The target was dynein light chain from Stylonychia lemnae.

Target sequence: MVDQPSLYKQKRQFSYYSKNVEQTAKNVISIYKKDNGDQEYEPLKAQDWTKKLATDITREIQNKKCLDETKFKLKVDVMILDKDSVGFHMSSSCLWDNEADGNISIQEDFESYYIIVSIFGFFRH

Starting minibinder sequence: MDEMEQFLKQVRQLLEQFTKKLNAKNDTITPELDFEEFDPDTYSAKIRVSSDSGSAEGLVTSKFTR

Backbone model:
């Protein structure tokens, strides 16, 4: 049987919360897809939708208290790409704690574009 | 400011990815970056790279919590 870290140590790791964070983000994205998924790609609208999604995802994570914000900072990245632009990824350039920090990556395909959402959690030391 | 600097580094990394995907036939690459700060701790950019053989484009927003 694999030893598990104590609950104290688990709650200091983003991975402890990541399934709830991921599901919450997916729910917000699915509402967006239902409301806007058949629209054609347009740069000005896409830019506005990246802002709205990033805001809505962050607010929903906070409203559902998916993690303890006194212990974690979040970075919610939303990128919208024309369908011909596959294979991109988001990465973090800030200081990284291999045990405590983590990320989630979600890709959703739409008719003429796709969205990549990356959510990073950084433990506050 | 650490968040703005982090976002700009991320945008530069994305620009490199866009350039690779363009698979351009010539060395003239024309980047376009339209940056703004939206709501405290929210940064947005349009990234476009074009050449004689094509273009690639994406919109990115990062929201940081305090």
């Amino acid at each position: 049987m694999v030893d598990q870290p104590s609950l104290y140590k688990q709650k200091r790791q983003f991975s402890y919360y990541s399934k709830n964070v991921e599901q919450t983000a997916k729910n917000v994205i699915s509402i967006y897809k239902k409301d806007n998924g058949d629209q054609e790609y347009e740069p000005l609208k896409a830019q506005d939708w990246t802002k709205k999604l990033a805001t809505d995802i962050t607010r929903e994570i906070q409203n559902k208290k998916c993690l303890d914000e006194t212990k974690f900072k979040l970075k919610v990245d939303v990128m919208i790409l024309d369908k011909d632009s596959v294979g991109f990824h988001m990465s973090s350039s800030c200081l990284w704690d291999n045990e405590a920090d983590g990320n989630i990556s979600i890709q959703e395909d739409f008719e003429s574009y796709y969205i990549i959402v990356s959510i990073f959690g950084f433990f506050r030391h | 400011m650490d968040e703005m600097e982090q976002f700009l580094k991320q945008v530069r990394q994305l620009l490199e990815q866009f350039t690779k995907k363009l698979n351009a036939k010539n060395d003239t690459i024309t980047p376009e970056l339209d940056f703004e700060e939206f709501d405290p701790d929210t940064y947005s950019a349009k990234i476009r790279v074009s050449s004689d053989s094509g273009s690639a484009e994406g919109l990115v927003t990062s929201k940081f919590t305090r």

All structures and binding effects described here were predicted by computation, and none was measured.

The first mutant carried the binder replacements F64L/R66F, and its predicted affinity fell sharply. Leucine at 64, on the binder's third strand, still lay against target K75, and residue 66 kept its backbone hydrogen bond to target R124. Farther away, binder Q17 on the helix lost target F88 and H89. The local contacts did not explain the drop, and this pair alone could not show which replacement was responsible.

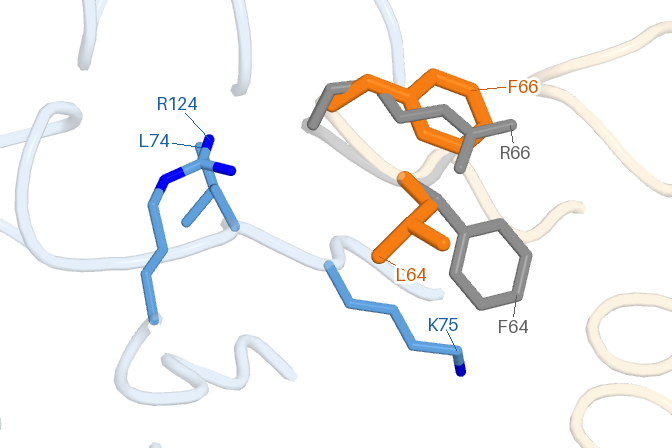
F64L/R66F near target L74, K75 and R124, with old side chains in gray, new ones in orange and target residues in blue. These views use one predicted model apiece and draw its polar contacts as dashes; the text follows the consensus of the predictions, so the two can differ.

A45W/S62G, also made from the starting design, was predicted to destabilize the complex severely. Binder A45 had only grazed target Q47, while S62 had hydrogen-bonded to target D77. The mutant could not be placed reliably on the target. Glycine removed a hydroxyl and may have loosened the strand, and tryptophan may have been too bulky.

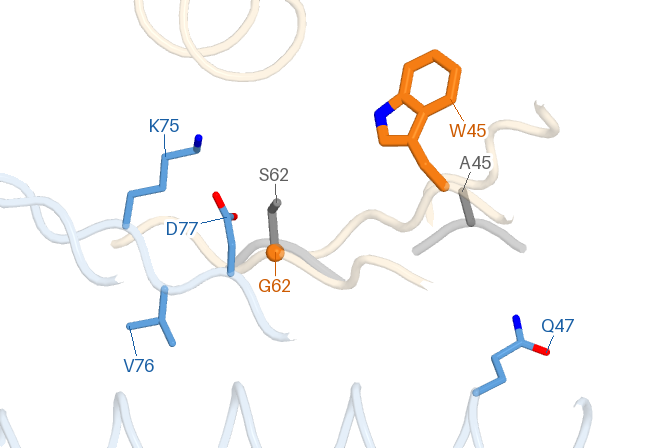
A45W/S62G with target Q47, K75, V76 and D77.

With F18L/L59T, predicted binding was weaker than for the starting design. The ring of binder F18 had rested on target L81 and F88, whereas leucine found no consistent partner. Threonine at 59 kept the backbone pairing with target I80 but exchanged target Y41 for T50. Both replacements reduced nonpolar surface, a plausible cost that could not be divided between them.

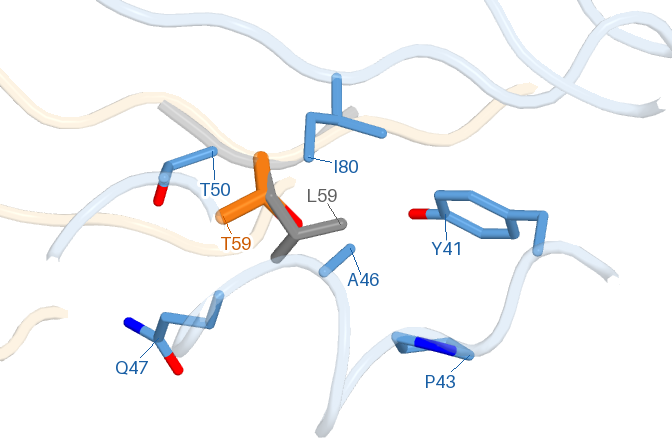
L59T among target Y41, A46, Q47, T50 and I80.

L14F/Q17K left predicted affinity about the same and was not kept. Binder residue 14 stayed on target M79 while trading M90 for L95. Residue 17 left target F88 and H89 to lie along M90, C94 and L95, hydrogen-bonding to the C94 backbone. The helix thus appeared able to change partners without a net gain.

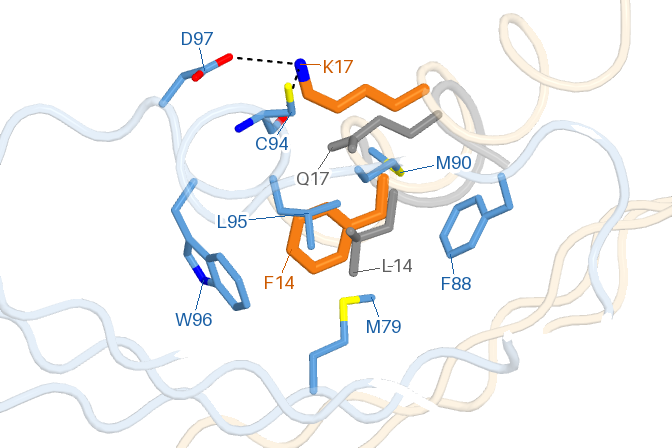
L14F/Q17K with target M79, F88, M90, C94 and L95.

E57K/F64M was expected to hurt binding badly. Binder E57 had hydrogen-bonded to target Y41 and leaned on Y41 and P43. Lysine lost these contacts and bonded through its backbone to target D82 and S85, while methionine at 64 touched target K73 and K75. The whole binder also shifted, so the damage could have come from the charge reversal, the missing aromatic ring or both.

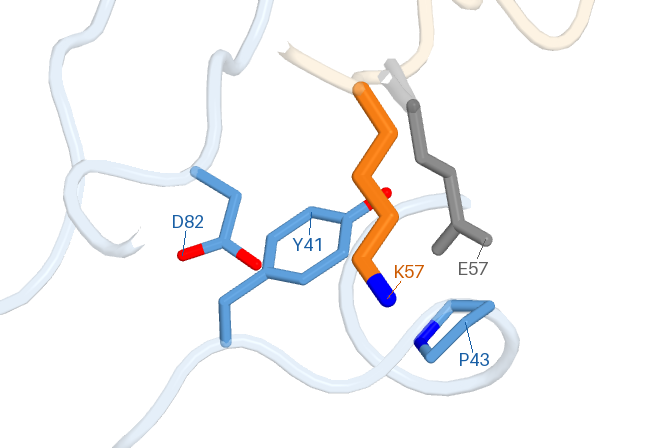
E57K beside target Y41, P43 and D82.

The predicted effect of T61N/F64Y was strongly negative. Asparagine at 61 retained threonine's contacts with target T50, K51 and V78, and tyrosine at 64 still met target K75, so the local contacts offered no explanation. Asparagine generally suits a strand less well than threonine does, which may have mattered. Binder Q17 also lost its hold on target F88 and H89.

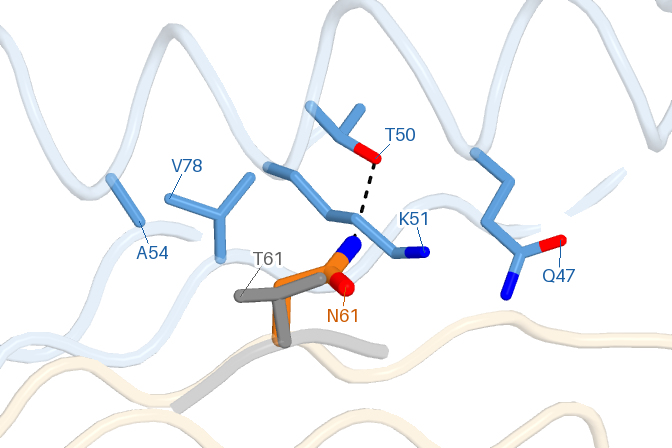
T61N with target T50, K51, A54 and V78.

For Q13D/F64D, predicted binding was far weaker, and the starting design remained the best design so far. Binder Q13 had hydrogen-bonded to target S91, and F64 had lain against target K75, but the mutant had no dependable bound arrangement. An aspartate near a lysine might look attractive. However, much of a lysine side chain is hydrocarbon, which a ring may cover better than a short acid can.

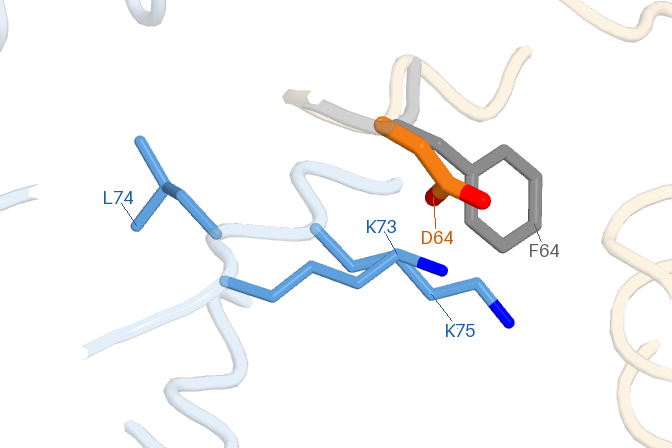
F64D near target K73, L74 and K75.

With K21Q/L59V, predicted affinity rose, and this mutant became the best design so far. Binder residue 21 stayed against target F88 and moved its hydrogen bond from the backbone of V86 to that of H89. Valine at 59 kept target A46, Q47 and the pairing with I80, and exchanged Y41 for T50. Threonine had made the same contacts in a losing mutant, so that exchange alone did not ensure a gain. Valine's nonpolar, strand-favoring shape may have helped, but neither replacement was tested alone. Both were carried forward.

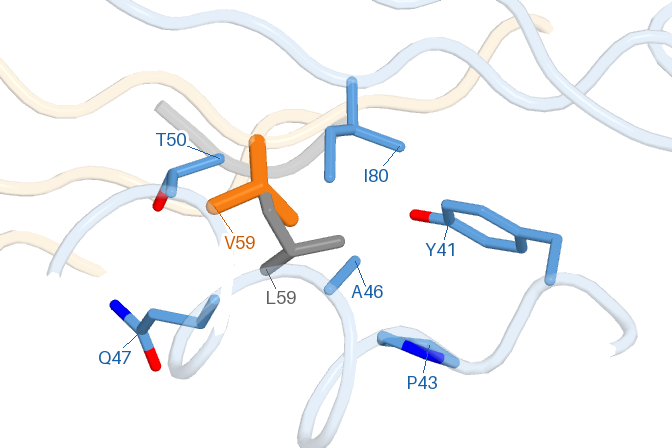
L59V among target Y41, A46, Q47, T50 and I80.

Adding Q17R made little difference to predicted binding. In the best design so far, binder Q17 rested on target M90, whereas arginine only brushed M90 and S93. Binder Q10 regained a hydrogen bond to target K75. Glutamine's packing at 17 therefore seemed dispensable, though arginine offered no advantage and was dropped.

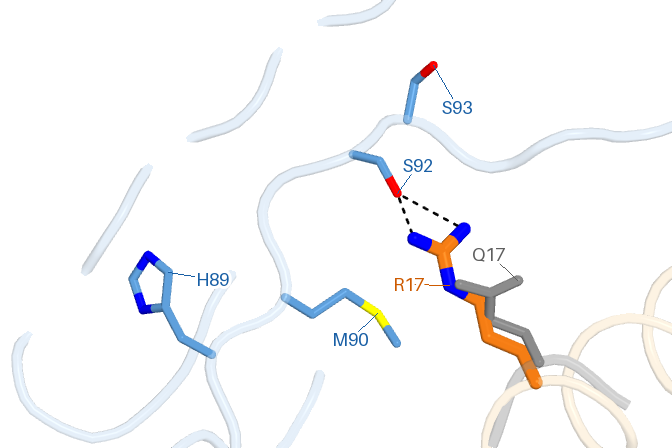
Q17R near target H89, M90, S92 and S93.

Q10W/Q17V was predicted to be roughly neutral and was set aside. Tryptophan at 10 gave up glutamine's hydrogen bond to target D77, spread over D77, M79 and W96, and bonded to the target's L95 backbone. Valine at 17 lost target M90 and scarcely reached C94 and L95. The added packing may simply have balanced what was lost.

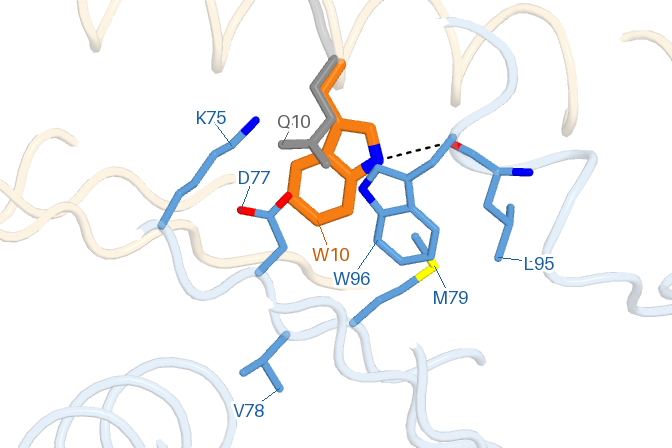
Q10W with target D77, M79, L95 and W96.

Predicted affinity fell steeply with L22S/S62L. Binder L22 had made only glancing contact with target V86, while S62 had hydrogen-bonded to target D77. No trustworthy placement emerged for the mutant. Both a smaller and a larger residue at 62 had now accompanied this result, suggesting a need for serine's small polar side chain, although each came with another replacement.

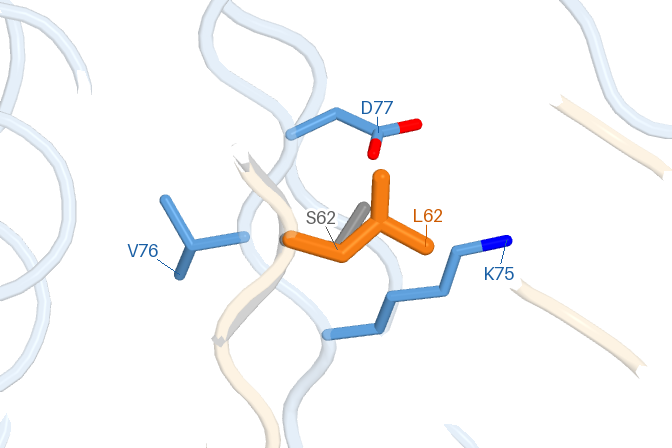
S62L beside target K75, V76 and D77.

Q6N/Q17P was predicted to destabilize the complex greatly. Binder residue 6 went from faint target contacts to none that persisted, and proline at 17 lost target M90 and just skimmed L95. Binder Q10 also lost its bond to target D77. Since mutants with lysine, arginine or valine at 17 had been tolerated, a likely cause was that proline, lacking a backbone amide hydrogen, disturbed the helix.

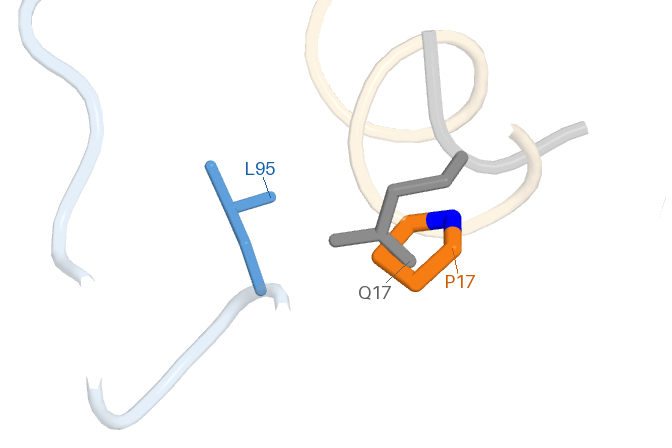
Q17P near target L95, with the old binder laid onto the new pose.

S62M/F64G had a strongly negative predicted effect. It removed both the serine that bonded to target D77 and the ring that covered target K75, and the resulting complex was too uncertain for contacts to be read. Both binder positions had figured in earlier large losses, so either could have been responsible.

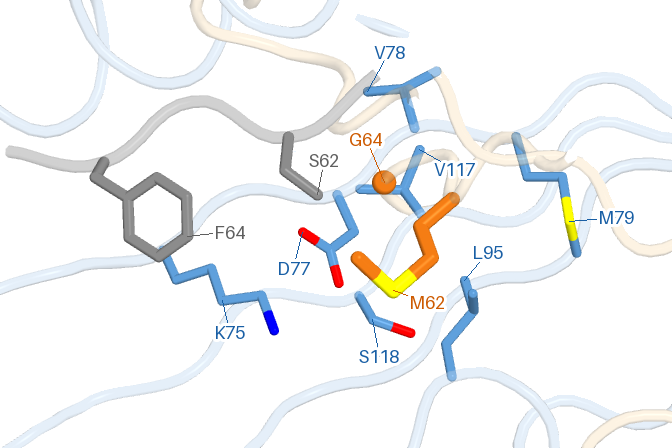
S62M/F64G laid onto the earlier design's pose, with target K75, D77, M79 and L95.

With S44D/A45L, predicted binding was much weaker. Binder S44 had hydrogen-bonded to target Q47, and aspartate instead formed a salt bridge with target K51. Meanwhile binder E36 lost its own bridge to K51, so the lysine had merely changed partners. Leucine at 45 made no lasting target contact, and binder K46 came away from Q47. Losing the hold around target Q47 may have been costly.

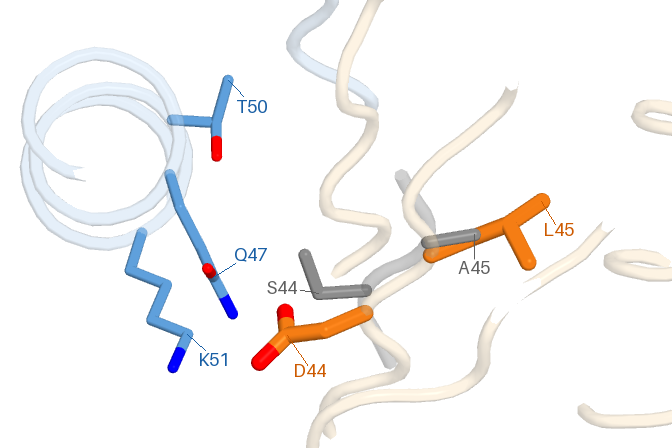
S44D/A45L with target Q47, T50 and K51.

S55L was expected neither to help nor to hurt, and serine was retained. Binder residue 55 kept its backbone pairing with target V86, though its backbone bond to target S85 disappeared. This position seemed to act through its main chain, leaving a larger nonpolar side chain little to do.

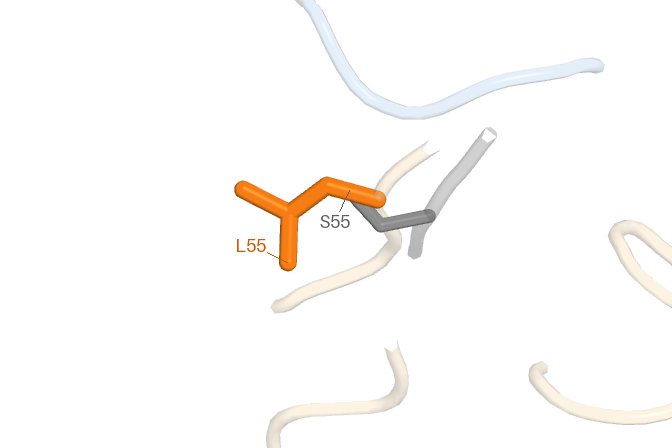
S55L, with no target residue close enough to be drawn.

R66F on its own left predicted affinity essentially unchanged and was not adopted. The hydrogen bond to target R124 came from the binder's backbone and survived the replacement. This pointed to F64L as the probable cause of the large loss with F64L/R66F, with the caution that the two mutants had different parent designs.

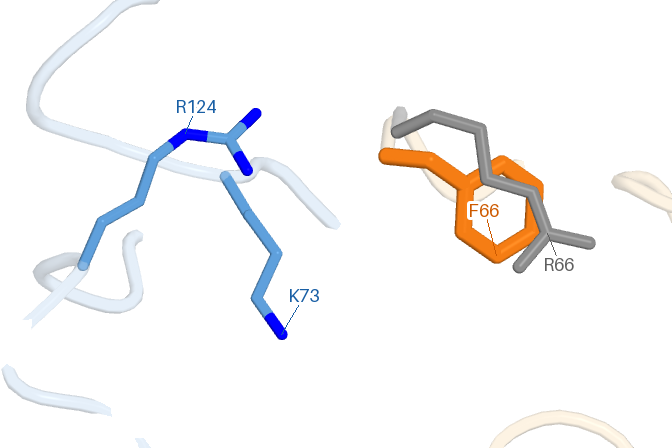
R66F near target K73 and R124.

K63V was predicted to stabilize the complex, and it joined K21Q/L59V in the best design so far. Valine kept the packing against target A54 and T58 and the backbone pairing with V76, while giving up T55. Elsewhere, binder Q6 gained a hydrogen bond to target D97, and binder E3 and E36 lost salt bridges to target K73 and K51, respectively. Here the gain belonged to a single replacement. Valine, branched next to the backbone, probably steadied the strand and fitted against the target helix better than a long, charged lysine.

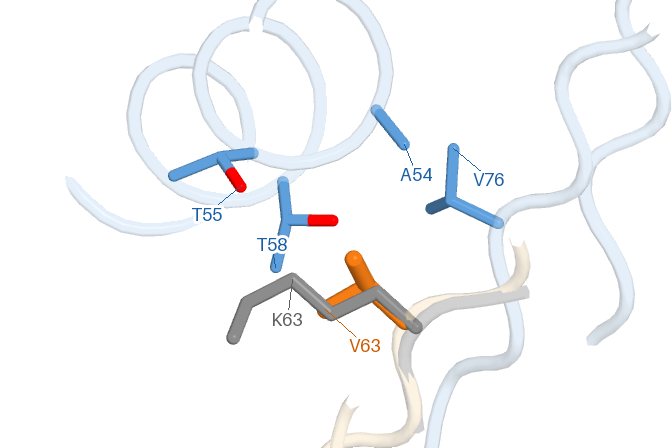
K63V with target A54, T55, T58 and V76.

When Q10H was added to that design, predicted affinity fell. Histidine kept the hydrogen bond to target D77, added bonds to target K75 and the W96 backbone, and lay against target W96, D97 and F120. These richer contacts did not explain the loss. Bulk alone seemed an unlikely cause, since tryptophan had been tolerated here alongside Q17V.

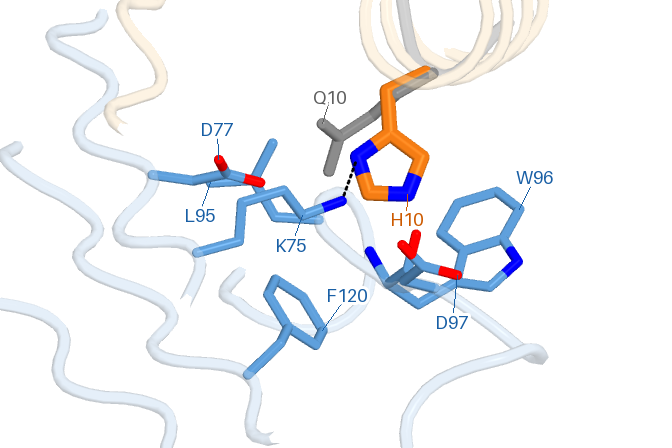
Q10H among target K75, D77, W96, D97 and F120.

The best design overall was K21Q/L59V/K63V, which had stronger predicted binding than the starting design and a confidently modelled interface.

Final sequence: MDEMEQFLKQVRQLLEQFTKQLNAKNDTITPELDFEEFDPDTYSAKIRVSSDSGSAEGVVTSVFTR

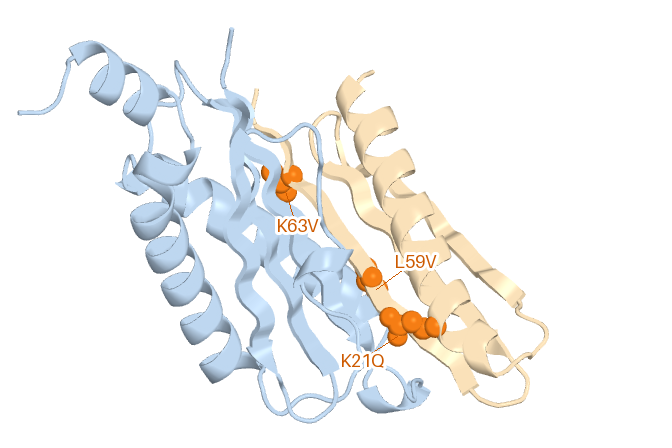
The whole final complex, with the target in pale blue, the binder in pale orange and the side chains that differ from the start as orange spheres.

The predictions favored a binder whose third strand paired with the target's backbone, joining binder residues 57, 59, 61, 63 and 65 to target D82, I80, V78, V76 and L74. On the face toward the target helix spanning A46 to T58, they favored compact, branched side chains: binder V59, T61 and V63, with the cleanest evidence for V63. On the other face, they favored keeping the small polar S62 at target D77 and phenylalanine at 64 against target K75. Every mutant that changed either had far weaker predicted binding, though all carried a second replacement.

On the binder helix, the preferred design had nonpolar L14 and F18 against target M79, L81 and F88, and glutamines at 10 and 21 bonding to target D77 and the H89 backbone. It also kept binder S44 bonded to target Q47 and binder E57 to target Y41. Binder positions 17, 55 and 66 appeared more tolerant. The predictions argued against histidine at 10 and, less directly, against proline in the helix, glycine in the pairing strand, aspartate at 44 or 64, and lysine at 57. Extra contacts or a new salt bridge were not in themselves signs of stronger predicted binding.